Mutating a minibinder against a bacterial SH3 domain-containing protein

The surface covered by the binder lay across several short strands and the neighbouring loops of an SH3 domain-containing protein from Pseudomonadota. It combined aliphatic and aromatic side chains with serines, glutamates and an arginine. All structures and binding effects described here were predicted by computation, and none was measured.

Target sequence: MSLGEYLVTEPHVSEFPNPMQLEIGDRVRVVEKSQGPDWPNWYLCSVEGQASGYVPGQILDHGADGLATIRERYTNRELTVDAGEILNGIRKLNGWLWARRVSDGLTGWVPLSVVKESAGG

Starting binder sequence: MLSKEERRKARNERAIEMLKLMGPRTADKILEGYEDGIFTGDQVYNLFVALYIHARRQGKKPFKNQ

The predicted pose of the binder on its target:
């Protein structure tokens, strides 16, 4: 389901060349829940053999000893975008937009703070 | 000239030292995990990178003495 079209109003630069890739049933170690109002319900997670990153709490099944199981496929890949680019929104989660860039079809996260909805879905 | 392995070890050691200088409580938890054998040096580096970028994006100075 599409959330509609978004216009990028400010640049955003991805800083993760090797993002994490998680599958349903993967186990991760939860280090800490993010503190602060700008990152609600994000958890810093470590997974063997991959980069660490922040994971939305909605997809974590917390278990014992700081471990959690992943409920759905997830990547923390971000899009590097410039003002004026057009994105098709796919999902909003915890202040971020998972979107597909119209120009090249690439998907990734961008902060909601750098986009403005231009057409409802 | 340092080998790839020596560069990776040095990188991980620098991440450990930088974590000791960071303000967020999360840095202490990463160091505790390292001391307890939960995290390898590579995992500590990866956690440091994620924590550092997160702190900077919140407009905070990541190190205590900045």
């Amino acid at each position: 389901m599409s959330l509609g079209e978004y216009l990028v109003t400010e640049p955003h630069v991805s800083e993760f060349p090797n993002p994490m890739q998680l599958e349903i049933g993967d186990r991760v170690r939860v280090v800490e829940k993010s503190q602060g109002p700008d990152w609600p319900n994000w958890y810093l997670c470590s997974v063997e053999g991959q980069a660490s990153g922040y994971v939305p709490g909605q997809i974590l099944d917390h278990g014992a000893d700081g471990l959690a199981t992943i409920r759905e496929r997830y990547t923390n890949r971000e899009l590097t975008v410039d003002a004026g680019e057009i994105l098709n929104g796919i999902r909003k989660l915890n202040g971020w937009l998972w979107a597909r860039r119209v120009s090249d079809g690439l998907t990734g996260w961008v902060p909601l703070s750098v986009v403005k909805e231009s057409a409802g879905g | 000239m340092l080998s790839k392995e020596e560069r990776r070890k040095a990188r991980n050691e620098r991440a450990i030292e930088m974590l000791k200088l960071m303000g967020p409580r999360t840095a202490d938890k990463i160091l505790e995990g390292y001391e307890d054998g939960i995290f390898t040096g590579d995992q500590v580096y990866n956690l440091f990178v994620a924590l550092y970028i997160h702190a900077r994006r919140q407009g905070k100075k990541p190190f205590k003495n900045q």

The 66-residue binder met this surface through its second and third helices and the loop between them. Helix 2 faced the target's Glu32, the loop rested on its Arg29, and helix 3 ran from its Val31 and Ser52 toward its Phe16 and Trp39. Each variant was built from, and compared with, the best design up to that point, called the current lead. All mutations were in the binder.

Variant 1. Q43Y replaced a glutamine in helix 3 that only grazed the target's Ser46, Glu48 and Ser52. Predicted binding was weaker, and the starting design remained the current lead. The variant could not be placed reliably on the target, so the tyrosine's contacts were unknown. A large, rigid ring may have been harder to accommodate beside these polar residues than a flexible amide.

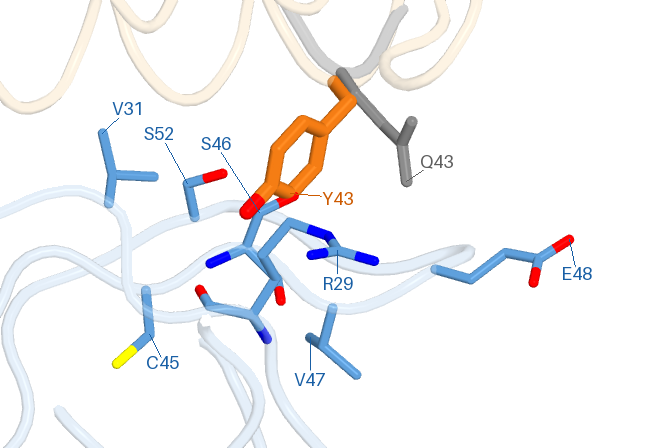
Q43Y laid onto the earlier design's pose near the target's Ser46, Glu48 and Ser52, with the old side chain gray, the new one orange and target residues blue. The close-ups each come from a single predicted structure, whose polar contacts are dashed; the description keeps to bonds found in a majority of the models.

Variant 2. F39N and L51Q each exchanged a hydrophobic side chain for an amide. Phe39, in the loop, had packed against the target's Arg29, while Leu51, in helix 3, had brushed its Tyr54. The pair came out behind in the prediction and was dropped. No dependable pose emerged. Loss of nonpolar surface was a plausible cause, but the effect could not be assigned to either position.

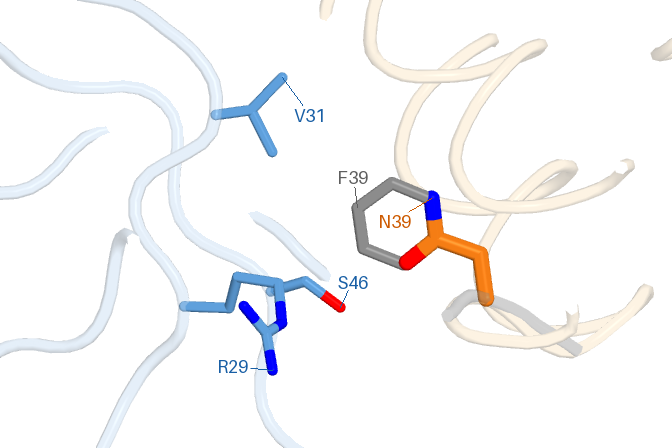
F39N superimposed on the earlier design's pose, with the target's Arg29, Val31 and Ser46.

Variant 3. I38K put a lysine in place of the loop isoleucine that lay against the target's Arg29. Predicted binding was stronger, and this variant became the current lead. Lys38 still packed on Arg29, and the binder's Thr26 gained a hydrogen bond to the target's Glu32. Lysine's methylene chain can supply packing while its charged tip reaches water, and the change may have let helix 2 settle differently. Direct charge attraction could not explain the gain, since both side chains were positive.

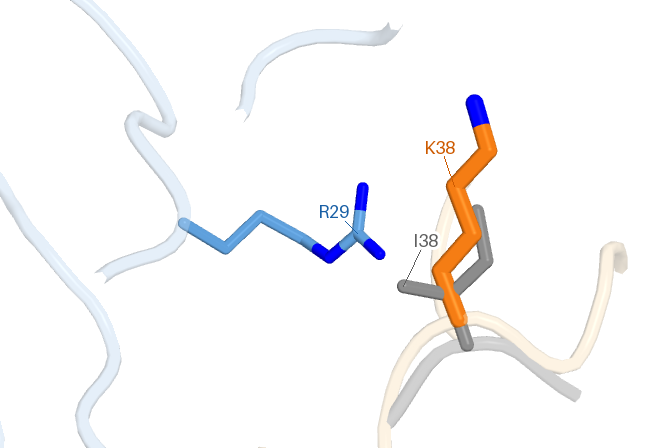
I38K beside the target's Arg29.

Variant 4. K29F changed a lysine in helix 2 that packed against the target's Glu32 and, in the starting design, had also formed a salt bridge with it. The modelled interaction got much weaker, and Lys29 was kept. The variant had no trustworthy pose. Phenylalanine offers a carboxylate neither a positive charge nor a hydrogen-bond donor, which probably made it a poor neighbour for Glu32.

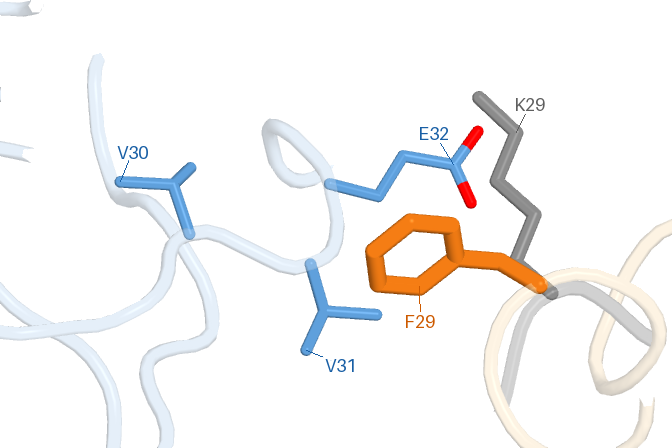
K29F placed on the earlier design's pose, near the target's Val30, Val31 and Glu32.

Variant 5. R56K shortened a basic side chain in helix 3, where the arginine had formed a salt bridge with the target's Glu15. The predicted effect was positive, and the mutation joined the current lead. Lys56 made no persistent contact with the target. The contacts did not explain the improvement, but they suggested that this salt bridge was dispensable; exposed ion pairs often contribute little because water competes for both partners.

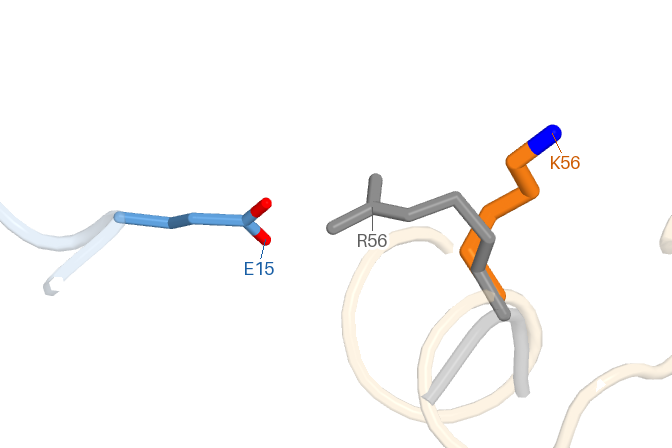
R56K and the target's Glu15.

Variant 6. L47V removed one carbon from a helix 3 residue that had nestled against the target's Val31, Leu44, Ser46 and Ser52. Predicted binding was greatly reduced, so the leucine stayed. The position of the variant on the target was uncertain. Valine is shorter and branches next to the backbone, so it probably could not fill the same patch, and it is also less favourable in a helix. Hydrophobicity alone appeared insufficient here.

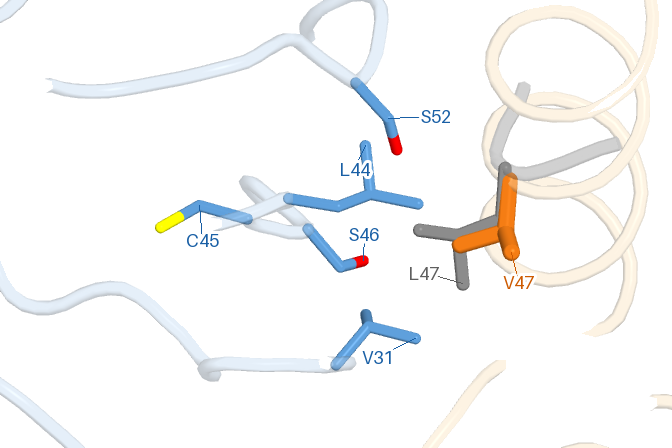
L47V with the target's Val31, Leu44, Ser46 and Ser52.

Variant 7. Q43E and A55E added two acidic residues to helix 3. Gln43 had lightly touched the target's Ser46, Val47, Glu48 and Ser52, whereas Ala55 had no lasting contact. The variant came out ahead in the prediction, and both mutations were carried forward. Glu43 kept the same light contacts, and Glu55 made none that persisted, leaving the gain unexplained and the credit undivided. Glutamate is nearly the same shape as glutamine, which may be why position 43 accepted it after faring poorly with tyrosine.

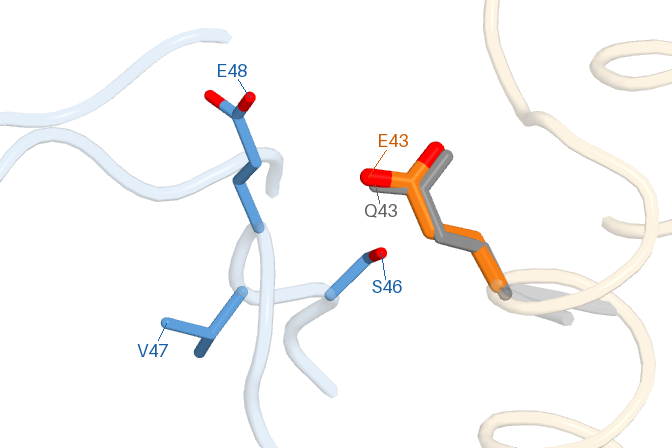
Q43E near the target's Ser46, Val47 and Glu48.

Variant 8. K38I restored the original isoleucine in the loop, removing a lysine that packed on the target's Arg29 with the two positive charges close together. Predicted binding was far weaker, and the current lead retained Lys38. No reliable pose was found. Relieving an apparent charge repulsion had not helped, in agreement with variant 3, although the reason for the preference remained unclear.

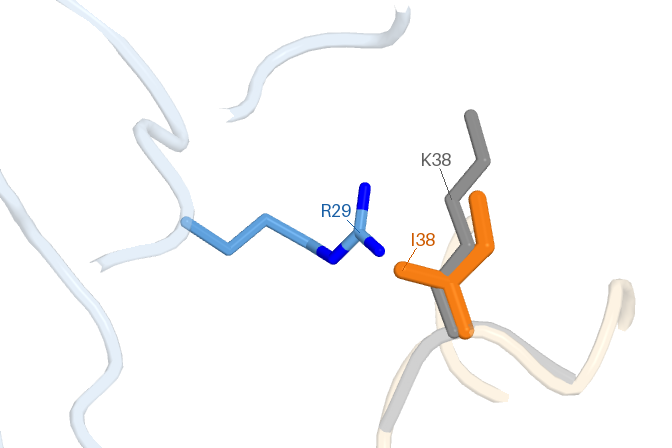
K38I overlaid on the earlier design's pose beside the target's Arg29.

Variant 9. D28N neutralised an aspartate in helix 2, and F63L reduced the size of a hydrophobic residue in the C-terminal tail. Neither original residue had steady contact with the target. The modelled interaction got stronger, and the double mutant became the current lead. Asn28 and Leu63 likewise stayed clear of the target. Any benefit was presumably indirect, perhaps through the binder's conformation or overall charge, and the two mutations were not tested separately.

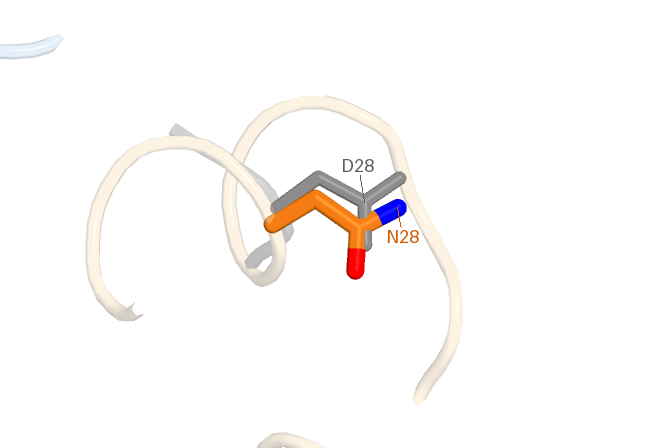
D28N, with no target residue near enough to be drawn.

Variant 10. H54F altered a histidine in helix 3 that hydrogen-bonded to the target's Ser34 and packed against its Trp39 and Tyr54. The predicted effect was strongly negative, and the mutation was discarded. The variant lacked a convincing pose. Phenylalanine kept an aromatic ring, but a larger one without the nitrogens needed to bond to Ser34. The site therefore seemed to require a compact ring able to pack and hydrogen-bond at once.

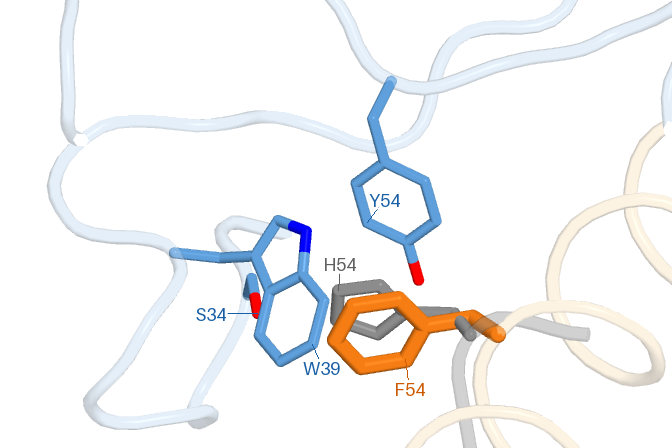
H54F set onto the earlier design's pose among the target's Ser34, Trp39 and Tyr54.

Variant 11. R25Y replaced an arginine in helix 2 that both lay against the target's Glu32 and formed a salt bridge with it. This variant fell far behind in the prediction, and Arg25 was retained. Tyr25 still packed on Glu32 but could not pair with its charge. The binder's Lys29 also lost its packing and salt bridge with Glu32, and its Asn46 left the target's Ala51. New packing between the binder's Phe39 and the target's Val31 did not compensate. The arginine had probably helped hold the surrounding contacts in register.

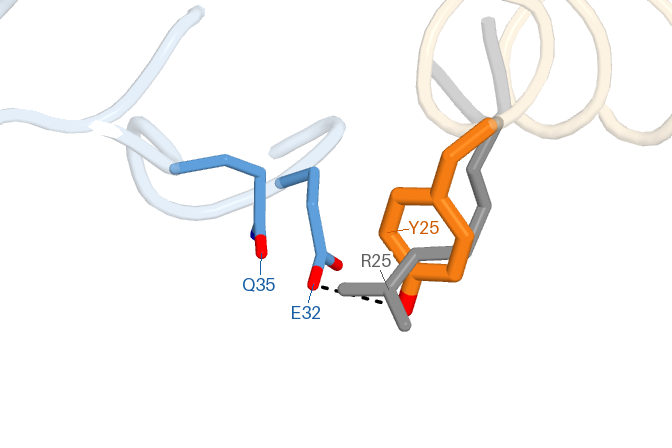
R25Y with the target's Glu32 and Gln35.

Variant 12. G23K and K61S changed two loop residues, one just before helix 2 and one in the tail, neither in sustained contact with the target. Predicted binding was reduced, and neither mutation was kept. The new residues formed no stable contacts either, so the interface offered no explanation. Glycine permits backbone angles that lysine disfavours, and the turn may have needed them, but K61S could equally have contributed.

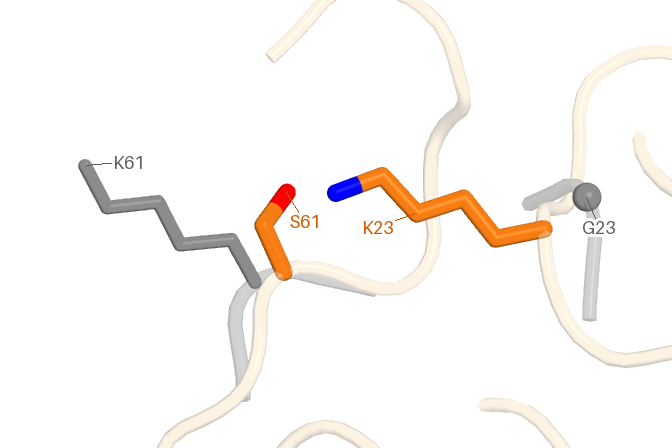
G23K and K61S, with no target residue within drawing range.

Variant 13. R7K exchanged one basic residue for another in helix 1, at a position without regular target contact. Predicted binding was essentially unchanged, and the current lead stood. Lys7 also stayed off the target. A backbone hydrogen bond from the binder's Leu47 to the target's Ser52 disappeared, which suggested that this bond alone was not decisive.

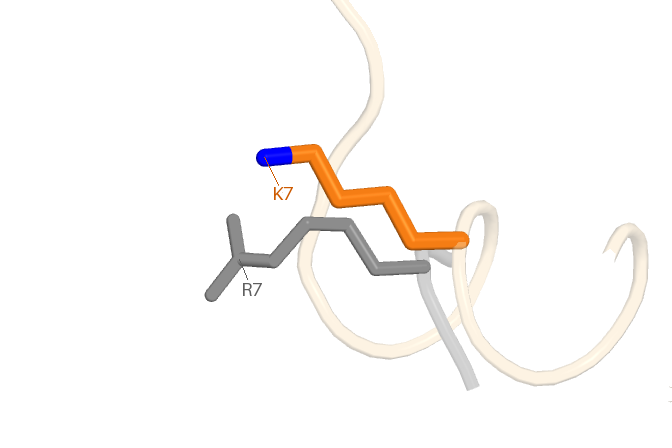
R7K, with no target residue close enough to show.

Variant 14. R7K was tried again, together with N65K near the C terminus; neither Arg7 nor Asn65 had engaged the target consistently. The predicted effect was about neutral, and the pair was not adopted. Neither lysine found a lasting partner, so the extra positive charge in the tail apparently had little to act upon.

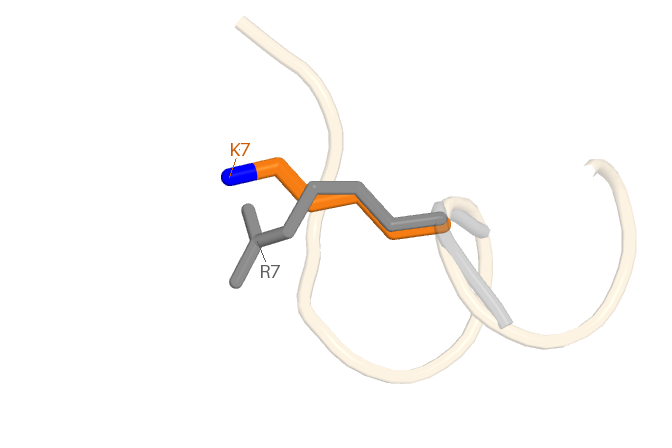
R7K in the double mutant, with no target residue near enough to appear.

Variant 15. E13K reversed the charge of a helix 1 glutamate that had no steady contact with the target. The variant came out about level in the prediction, so Glu13 remained. Lys13 did not engage the target either. Together with variant 14, this suggested that simply adding positive charge away from the interface brought no advantage.

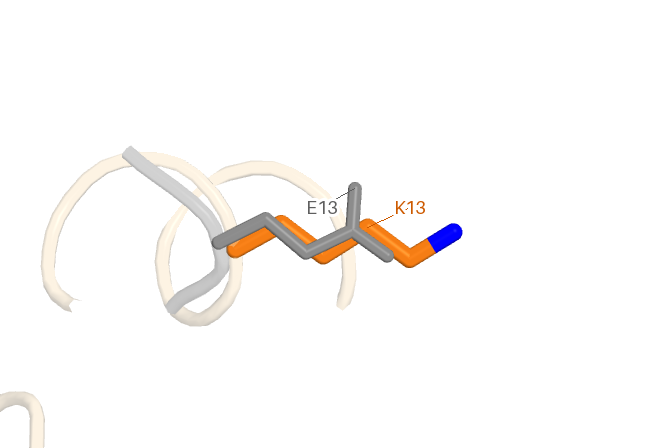
E13K, with no target residue drawn because none lay close enough.

Variant 16. R57N shortened and neutralised a residue in helix 3. The arginine had hydrogen-bonded to the backbone of the target's Val13, packed on its Trp39 and formed a salt bridge with its Glu78. The modelled interaction became much weaker, and the arginine was kept. Asn57 preserved only the Trp39 packing. The binder's Gly59 gained a backbone hydrogen bond to the target's Asp38, while the bond from Leu47 to the target's Ser52 was lost. Asparagine probably lacked the reach and charge to tie Val13 and Glu78 to the helix.

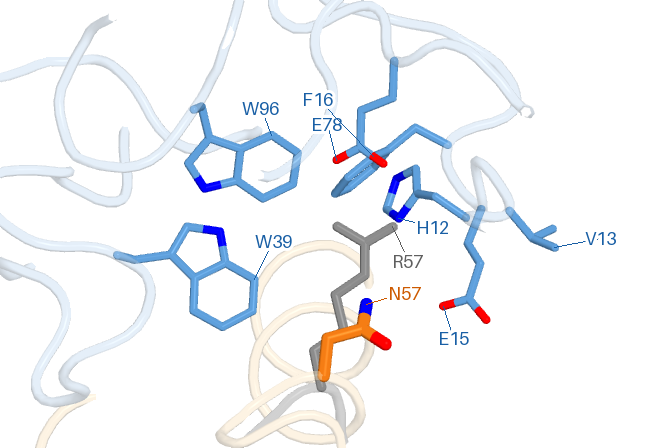
R57N amid the target's Val13, Glu15, Trp39, Glu78 and Trp96.

Variant 17. K38I was tested on the current lead, which now included D28N and F63L and whose Lys38 still rested on the like-charged Arg29 of the target. Predicted binding was again much weaker, and the lysine stayed. This time Ile38 could be seen packing on Arg29, and the binder's Arg57 gained contact with the target's Trp96. However, the binder's Arg25 no longer packed on the target's Glu32, and Leu47 lost its backbone hydrogen bond to the target's Ser52. As in variant 3, position 38 seemed to influence how helix 2 met Glu32.

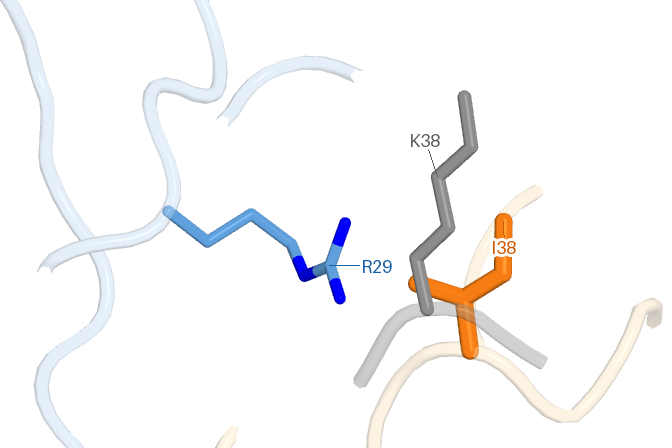
K38I next to the target's Arg29.

The best design overall was variant 9, which carried D28N, I38K, Q43E, A55E, R56K and F63L. Its predicted binding was far stronger than that of the starting design, and its interface was modelled with confidence.

Final binder sequence: MLSKEERRKARNERAIEMLKLMGPRTANKILEGYEDGKFTGDEVYNLFVALYIHEKRQGKKPLKNQ

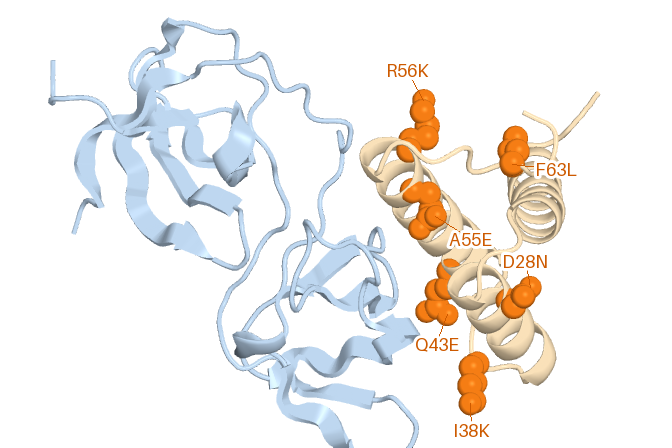
The whole final complex, with the target pale blue, the binder pale orange and side chains that differ from the start shown as orange spheres.

The predictions favoured a binder that met the target's Glu32 with long basic side chains at positions 25 and 29, supported by a hydrogen bond from Thr26. Along helix 3, they favoured leucine at 47 against the target's Val31 and Leu44, histidine at 54 between its Ser34, Trp39 and Tyr54, and arginine at 57 reaching its Val13 and Glu78. Beside the target's Arg29, lysine was consistently preferred to isoleucine at 38, and Phe39 added packing, although its contribution was never isolated. The binder's Asn46, Ala50, Ile53 and Gln58 completed the modelled interface but were not varied.

The changes to avoid, according to the predictions, were aromatic rings in place of the charges facing Glu32, tyrosine at 43, shorter side chains at 47 or 57, and a purely nonpolar ring at 54. The salt bridge from position 56 to the target's Glu15 appeared unnecessary, and the helix 1 positions tested mattered little. The predicted gains came from the margins of the interface and beyond, with its central residues left intact.